# Antibody Fv substitutions against the 8.4 kDa cro protein

Target, the 8.4 kDa cro protein: MTSIAPPLPDASATTIEALIQDCGGVSVVARALKLSRQSVWEWLERGRLPWSELDGRTQYAPVLAGMQRELSLSVDDIRRIGLTI

Starting Fv, numbered sequentially along each chain: VH: EVQLQESGPSLVKPSQTLSLTCSVTGDSISKNYWSWIRKFPGNKLEYMGYISSSGFAAYHPSLKSRISITRDTSKNQHYLQLSSVTTEDTATYYCANQGFDYWGEGTLVTVSA VL: DIVLTQSPATLSVTPGDSVSLSCRASQSVYDDLHWYQQKSHESPRLLIKYANERLSGIPSRFSGSGSGTDFTLSINSVETEDFGMYFCQQVYKWPYTFGGGTKLEIK

The two are predicted to dock like this:
């Protein structure tokens, strides 16, 4: 009897922590986006990108999409992280 | 004041799983990131991985196939498991917090037949 | 992985001397560089975070400088309790890495 691993990751299961780590970590992401490390830490605390990204005032998700090492989330998937509707 | 203390066996045989506990007092482990670091003979330090405040764990790529970092928030403890150990895993193992300003005392683990 | 090279490997000094310890990164880590002290039979102690931010409780004779690839830990007027190992750590890019250390010893 083979035990099944925890739920497989998908766009709705991927956390902002997993994405940021796959992009190289908080500091690498902060530098690529010209943000403070604290701003990226706040995303990790809240579990999502800021409202400015969701309403189109910022374009962080396209940059993050290009920084992924092993993940392949789309821009839209990245924007939906932490939004479970 | 945050205090961390490692515990576990000091001697492990090759091919076994090394299991260590970090007990935390003075802070809730669910509110911070918690790391495992080891120091080899010869003063080489290695950052092994961490567990986040939400329970997400990240691991050093060279260890990814053999390492697990988990937690029990009700006991305020986090755990290191390193499988298939060899004598090259002999080291002093430390736990530390996110800011690295709090470290445990360290525990020497010797892997020997 | 980002390699940190510390020099010299050993530094022999007399109490009262002022010294500088070098840490060089294989690529820029900006200011994401920490310094630690580790005395015999003790755990590492964070002295300086983010290249130049001394932690509360660390004596003012310790200071950090540099950015990018070249970093220096300076100890002004070494005291007897300062002898031990010193390590740098980059926290810029995963996986985080440490330097090989500098041993500060009494001459």
């Amino acid at each position: 009897m083979t035990s099944i691993a925890p739920p497989l990751p998908d766009a709705s299961a991927t956390t902002i922590e997993a994405l940021i780590q796959d992009c190289g970590g908080v500091s690498v992401v902060a530098r690529a986006l010209k943000l403070s490390r604290q701003s990226v830490w706040e995303w990790l605390e809240r579990g999502r990108l800021p409202w400015s990204e969701l309403d189109g005032r910022t374009q962080y998700a396209p940059v993050l999409a290009g920084m992924q090492r092993e993940l392949s989330l789309s821009v839209d998937d990245i924007r939906r992280i932490g939004l479970t509707i | 004041e945050v205090q961390l203390q490692e515990s576990g066996p000091s001697l492990v045989k090759p091919s076994q799983t090394l299991s260590l506990t970090c007990s935390v007092t003075g802070d809730s482990i669910s509110k911070n990131y918690w790391s495992w670091i080891r120091k080899f003979p010869g003063n080489k330090l290695e950052y092994m991985g961490y567990i986040s405040s939400s329970g997400f764990a990240a691991y050093h790529p060279s260890l990814k196939s053999r390492i697990s970092i988990t937690r029990d928030t009700s006991k305020n403890q986090h755990y290191l498991q390193l499988s298939s150990v060899t004598t090259e895993d002999t080291a002093t193992y430390y736990c530390a917090n996110q800011g690295f300003d709090y470290w445990g005392e360290g525990t020497l683990v010797t892997v020997s037949a | 992985d980002i390699v940190l090279t510390q020099s010299p490997a050993t530094l022999s000094v007399t109490p009262g001397d002022s010294v500088s310890l070098s840490c060089r990164a294989s690529q820029s880590v900006y200011d994401d560089l920490h310094w630690y002290q580790q005395k015999s039979h003790e755990s590492p102690r964070l002295l300086i975070k983010y290249a130049n931010e001394r932690l509360s409780g660390i004596p003012s004779r310790f200071s950090g400088s540099g950015s990018g690839t070249d970093f220096t830990l300076s100890i002004n007027s070494v005291e007897t309790e300062d002898f031990g190992m010193y390590f740098c750590q980059q926290v810029y890019k995963w996986p985080y890495t440490f330097g090989g250390g500098t041993k500060l010893e009494i001459k």

All structures here were computed rather than measured, so every effect on binding is a prediction.

## CDR-H2 and CDR-L1

The first step, heavy-chain F56R, was predicted to weaken binding greatly. In the parent, the best design so far, Phe56 of CDR-H2 lay against Glu17, Ala18 and Gln21 on a target helix. The variant could not be placed on the target with confidence. Arginine might in principle pair with Glu17, but a flexible, charged chain was probably a poor replacement for a flat ring on this surface.

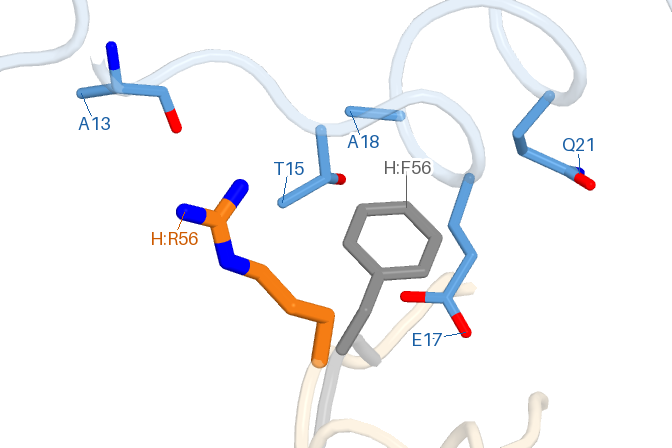
Heavy-chain F56R laid onto the parent's pose near target Glu17, Ala18 and Gln21, with the old side chain gray, the new one orange and target residues blue. Only one of the repeated predictions is pictured each time, with dashes for its possible hydrogen bonds; the discussion ignores those that don't recur across predictions.

Between the parent and the light-chain D32S variant, the better predicted binder was the parent, by a wide margin. Asp32 in CDR-L1 had made a hydrogen bond to target Ser27 and a salt bridge with target Arg37. No reliable complex emerged with serine. Its hydroxyl can still form hydrogen bonds, so the loss of aspartate's charge and reach was the likely cause.

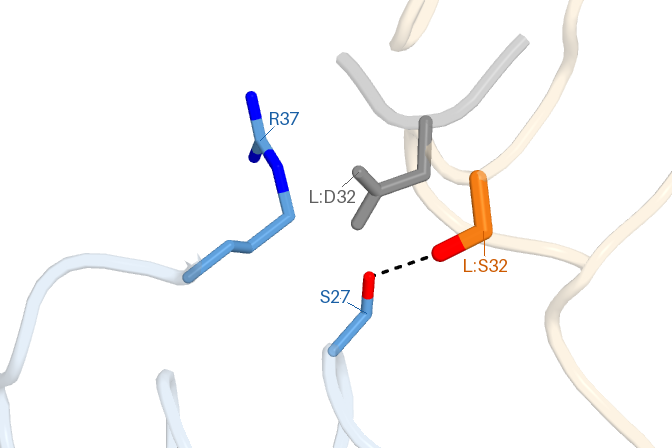
Light-chain D32S with target Ser27 and Arg37.

Heavy-chain S52K was computed to bind far worse than the parent. Ser52 in CDR-H2 had donated a hydrogen bond to target Glu17, and with lysine the binding mode became uncertain. A positive charge looks complementary to glutamate, but serine was already close enough to bond, and a much longer side chain may not have fitted there.

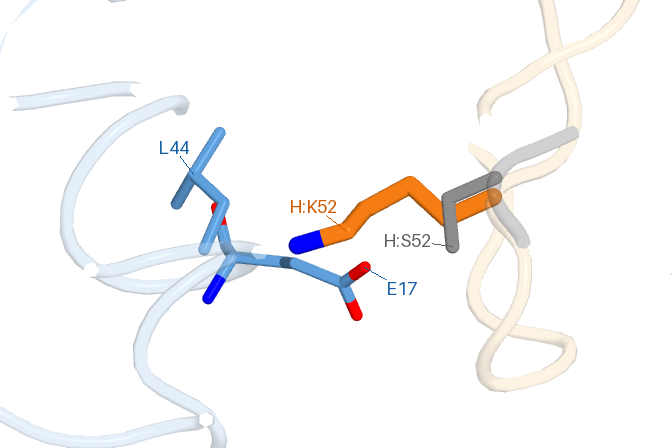
Heavy-chain S52K laid onto the parent's pose, with target Glu17 and Leu44.

The light-chain D31Y variant probably bound much less strongly. Asp31 in CDR-L1 had formed salt bridges with Arg31 and Arg37 of the target, and the tyrosine variant had no dependable pose. An aromatic ring can stack against arginine, but here that apparently could not stand in for a carboxylate shared between positive side chains.

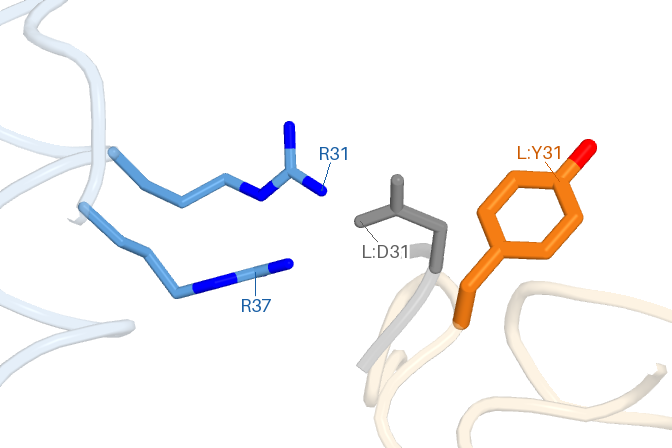
Light-chain D31Y with target Arg31 and Arg37.

## Heavy-chain aromatics facing Glu17

The predicted consequence of heavy-chain Y33L was a large loss of binding. Tyr33 in CDR-H1 had hydrogen-bonded to target Glu17 while resting against target Trp41. The leucine variant gave no trustworthy arrangement on the target. Leucine remained hydrophobic but lacked both the ring and the hydroxyl, and this step could not separate their contributions.

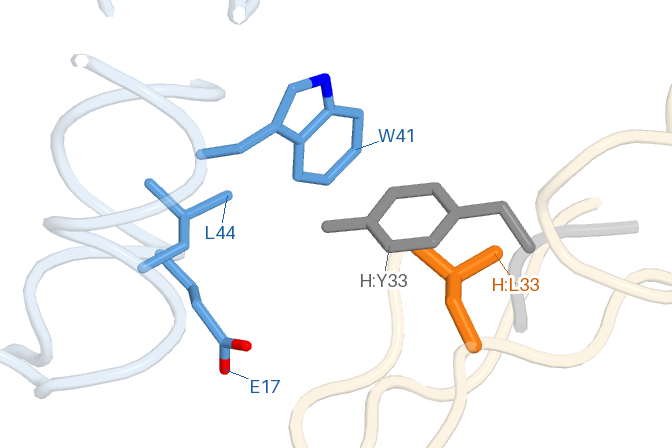
Heavy-chain Y33L with target Glu17, Trp41 and Leu44.

Of the parent and the heavy-chain F56V variant, the parent was expected to bind far better. The Phe56 ring had covered target Glu17, Ala18 and Gln21, whereas valine left the complex poorly defined. Hydrophobicity alone therefore seemed insufficient: a short, branched side chain probably could not span the same stretch of helix.

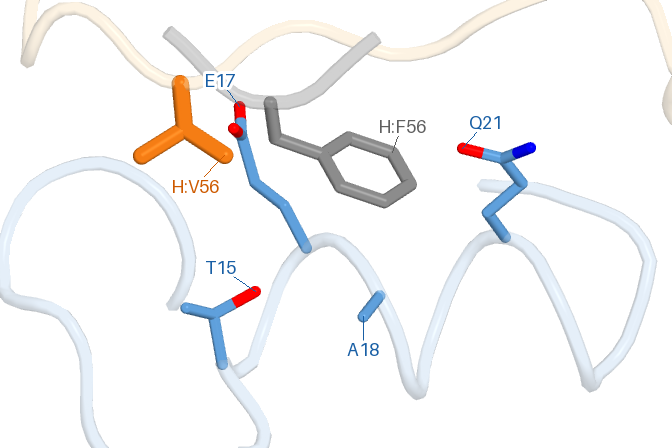
Heavy-chain F56V with target Glu17, Ala18 and Gln21.

## The light-chain periphery

Light-chain E53Q came out better than the parent in predicted binding. Neither glutamate nor glutamine at this CDR-L2 position touched the target consistently. The substitution removed a negative charge with little change in shape, but the contacts did not explain the gain. E53Q was carried forward into the new parent.

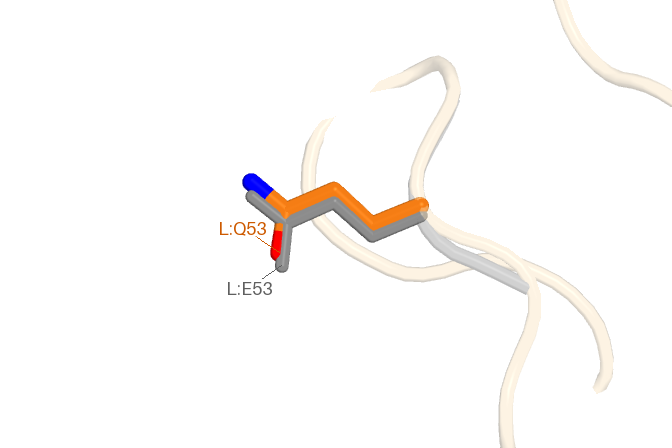
Light-chain E53Q, with no target residue close enough to be drawn.

The light-chain Y30L variant was likely a much weaker binder. Tyr30 in CDR-L1 had lain against target Arg31, and with leucine no convincing pose was found. An aromatic face can support both the aliphatic stem and the positive tip of an arginine, which leucine presumably did less well.

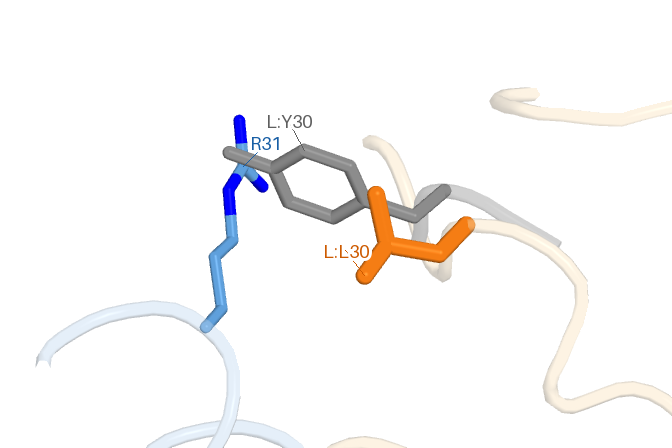
Light-chain Y30L with target Arg31.

## Around target Gln21, Ser27 and Trp41

Heavy-chain Y50W weakened predicted binding. Tyr50 in CDR-H2 had both packed against target Gln21 and hydrogen-bonded to it. Tryptophan kept the packing but lost the hydrogen bond. This suggested that the glutamine amide needed a precisely placed polar partner, which the larger indole did not supply.

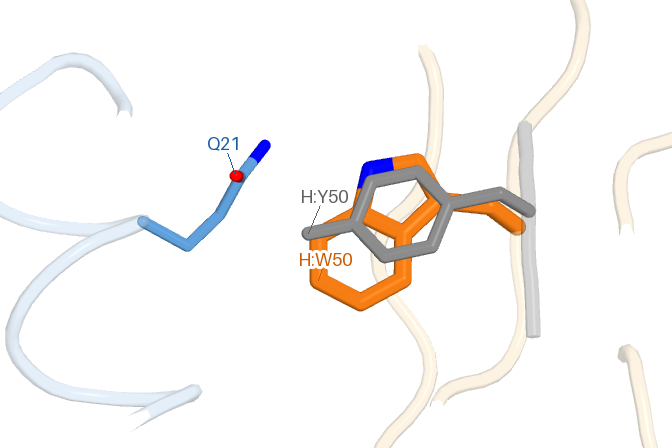
Heavy-chain Y50W with target Gln21.

Compared with the light-chain V91Q variant, the parent was the better binder in the models. Val91 in CDR-L3 only grazed target Ser27 in this parent, and glutamine did no more. The differences lay in the heavy chain, where Tyr33 lost its hydrogen bond to target Glu17 and Gln98 lost its contact with target Trp41. The longer, polar side chain may have disturbed how the neighboring loops sat together.

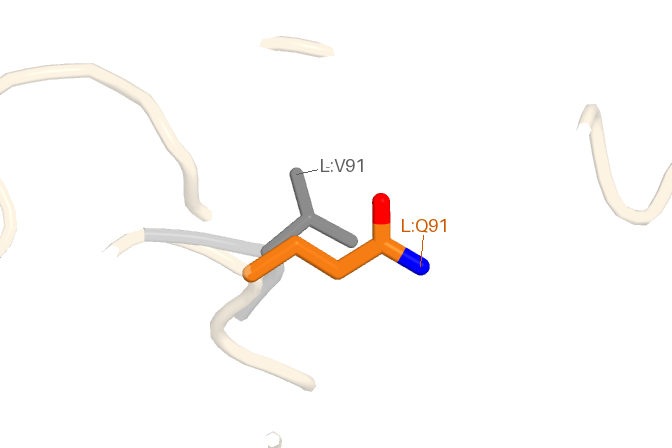
Light-chain V91Q, with no target residue close enough to be drawn.

For heavy-chain Y33F, predicted binding was far worse than the parent's. Tyr33 had contacted target Trp41 and hydrogen-bonded to target Glu17, and the phenylalanine variant could not be positioned reliably. Since only the hydroxyl had been removed, a ring alone appeared insufficient, and the polar tip seemed to matter in this parent.

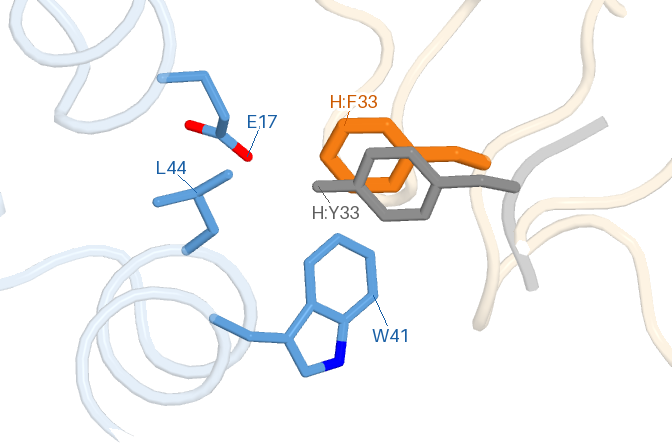
Heavy-chain Y33F with target Glu17, Trp41 and Leu44.

## CDR-L3 and CDR-L1

The light-chain K93N variant was expected to bind much more strongly. Lys93 in CDR-L3 had rested on target Val28, and in the starting model its positive charge had also been close to target Arg69. Asparagine gave up the Val28 contact and hydrogen-bonded to Arg69, plausibly replacing a repulsion with an attraction.

The adjacent light-chain residues also engaged more closely. Tyr92 recovered a backbone-to-backbone hydrogen bond with target Val28, present at the start but absent from the parent, and Trp94 gained packing against target Gly24. K93N joined E53Q in the new parent.

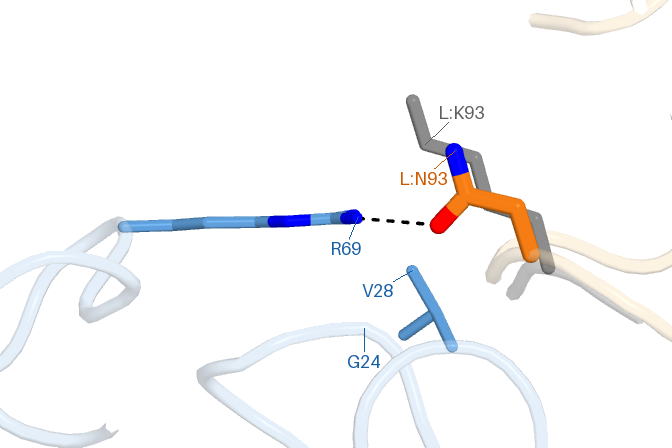
Light-chain K93N with target Gly24, Val28 and Arg69.

Light-chain D32M caused a large drop in predicted binding. Asp32 had still been hydrogen-bonded to target Ser27 and paired with target Arg37, and methionine yielded no credible complex. With a small polar residue and a long nonpolar one both faring badly, the carboxylate itself seemed to be what this position needed.

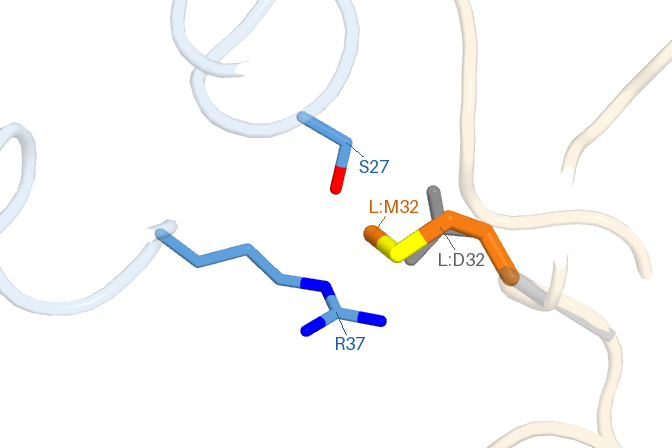
Light-chain D32M laid onto the parent's pose, with target Ser27 and Arg37.

## The heavy chain at the Glu17 helix

Between the parent and the heavy-chain F56W variant, the prediction favored the parent. Phe56 had spanned target Glu17, Ala18 and Gln21, but tryptophan touched only Ala18. In the light chain, Asn93 came to rest on target Val28 while Tyr92 lost its backbone hydrogen bond to that residue. The penalty was smaller than arginine or valine had incurred against an earlier parent, suggesting that an aromatic ring helped but that phenylalanine had the better shape.

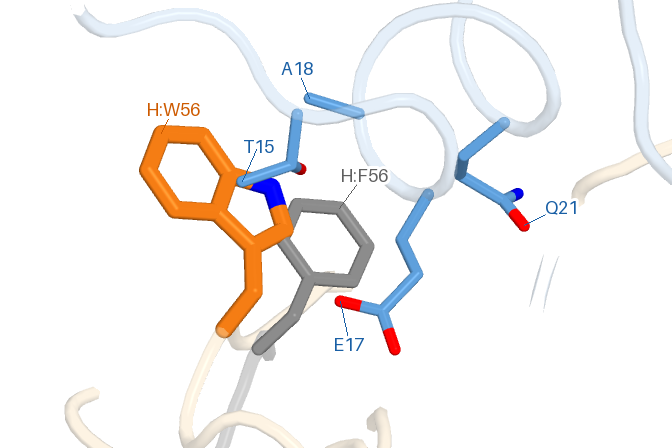
Heavy-chain F56W with target Glu17, Ala18 and Gln21.

Heavy-chain S52R was modelled as a far worse binder than the parent. In place of serine's hydrogen bond to target Glu17, arginine formed salt bridges with target Glu17 and Glu45 and packed against Glu17 and Leu44. Meanwhile light-chain Tyr92 again lost its backbone bond to target Val28, and light-chain Asn93 moved against that valine. The added contacts looked favorable, but fitting a long side chain here may have pushed the rest of the Fv out of its best alignment.

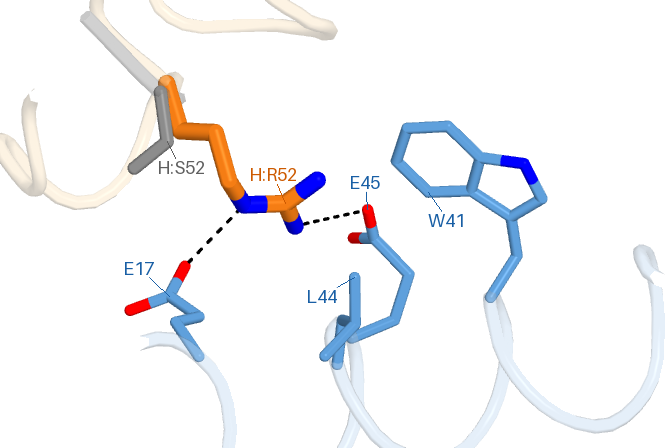
Heavy-chain S52R with target Glu17, Leu44 and Glu45.

The heavy-chain Y33D variant probably bound far less strongly. In this parent, Tyr33 packed against target Trp41, although its hydrogen bond to target Glu17 no longer appeared. Aspartate scarcely reached Trp41, and the Fv shifted on the target. It removed the aromatic surface and brought a negative charge near Glu17, either of which could have contributed.

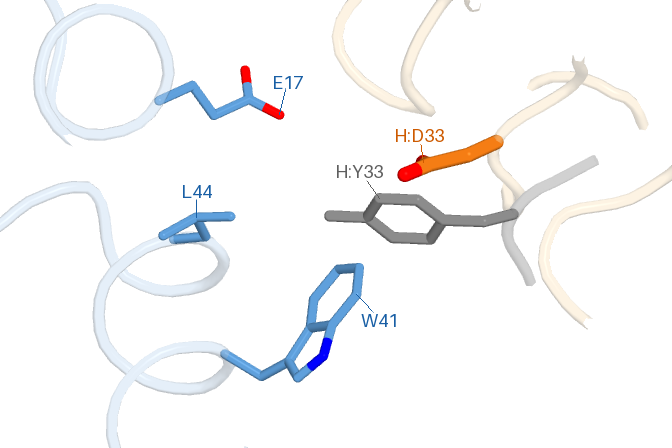
Heavy-chain Y33D with target Glu17, Trp41 and Leu44.

The computed effect of heavy-chain S52D was greatly weakened binding. Ser52 had hydrogen-bonded to target Glu17, and with aspartate the pose was unresolved. Aspartate could not ordinarily donate that bond and would be expected to repel the glutamate. Since lysine and arginine had also fared badly, the position appeared to favor a small, neutral hydrogen-bond donor over either charge.

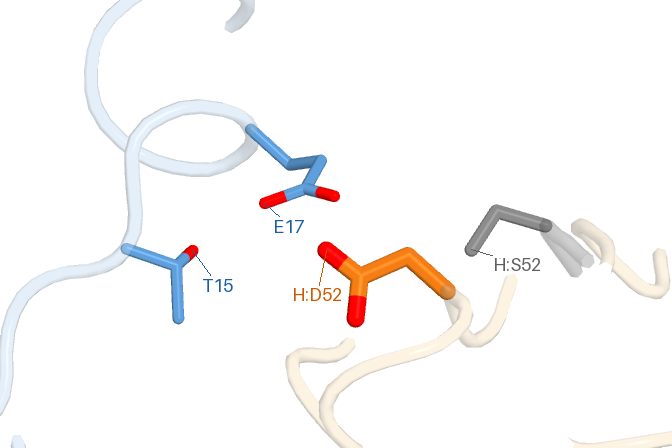
Heavy-chain S52D with target Thr15 and Glu17.

## CDR-L3 at the Ser27 helix

Of the parent and the light-chain Y92W variant, the parent was by far the better predicted binder. Tryptophan packed against target Ser27, Val28 and Arg31, as tyrosine had, but the backbone hydrogen bond to Val28 disappeared. Elsewhere in the light chain, Asp31 lost its salt bridge with target Arg31 and Trp94 lost its packing on target Gly24, while Asn93 gained contact with Val28. The bulkier ring probably kept its own contacts at its neighbors' expense.

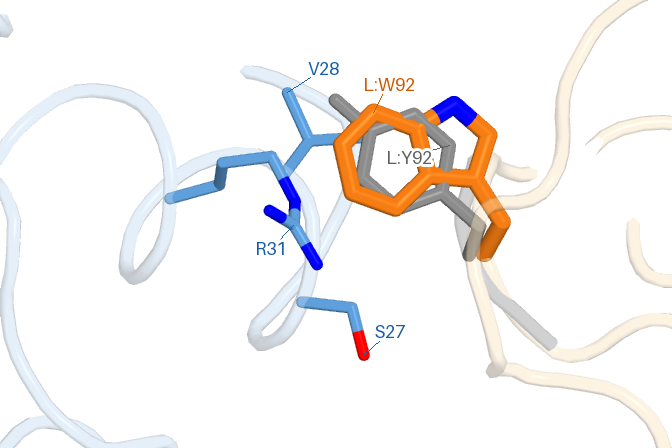
Light-chain Y92W with target Ser27, Val28 and Arg31.

## The resulting design

The best design overall carried light-chain E53Q and K93N, with the heavy chain unchanged. It was predicted to bind far better than the starting Fv, and its interface was modelled with confidence.

Final Fv: VH: EVQLQESGPSLVKPSQTLSLTCSVTGDSISKNYWSWIRKFPGNKLEYMGYISSSGFAAYHPSLKSRISITRDTSKNQHYLQLSSVTTEDTATYYCANQGFDYWGEGTLVTVSA VL: DIVLTQSPATLSVTPGDSVSLSCRASQSVYDDLHWYQQKSHESPRLLIKYANQRLSGIPSRFSGSGSGTDFTLSINSVETEDFGMYFCQQVYNWPYTFGGGTKLEIK

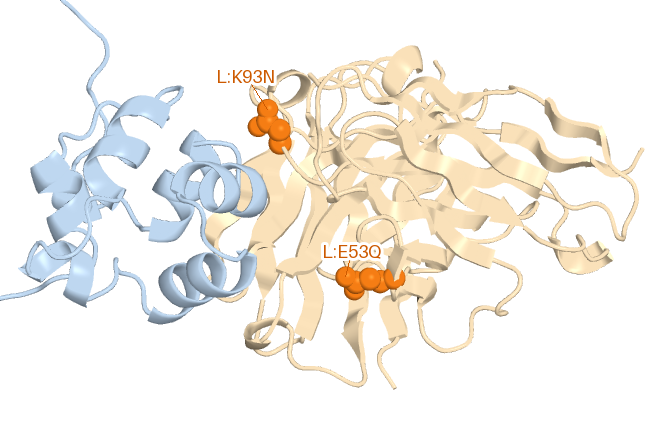
The whole final complex, with the target pale blue, the Fv pale orange and the side chains that differ from the start as orange spheres.

## What this target wants from a binder

On the heavy chain, the predictions favored a close fit to the helix bearing target Glu17, Ala18 and Gln21. That meant phenylalanine at 56 to cover the helix, tyrosine at 50 to hydrogen-bond with Gln21, and a small, neutral serine at 52 for Glu17. Tyrosine at 33, against target Trp41, was preferred to every replacement tried, even phenylalanine. Heavy-chain Ser54, Ala58, Lys64 and Gln98 also contacted the target but were never varied.

On the light chain, the predictions favored aspartates at 31 and 32 facing target Arg31 and Arg37, with tyrosine at 30 against Arg31. In CDR-L3 they favored tyrosine at 92 and a neutral asparagine at 93 to hydrogen-bond with target Arg69, a pairing that went with backbone hydrogen bonds from Tyr92 to target Val28 and from Trp94 to target Gly24. Valine was preferred to glutamine at 91, and glutamine to glutamate at 53, although neither position made a substantial direct contact.

The models argued against charge at heavy-chain 52, lysine near target Arg69, and removal of the CDR-L1 carboxylates. They also disfavored replacing the contacting aromatic residues, whether with aliphatic or charged side chains or with the larger tryptophan. Even new salt bridges did not improve predicted binding when they came with a lost backbone bond elsewhere in the interface.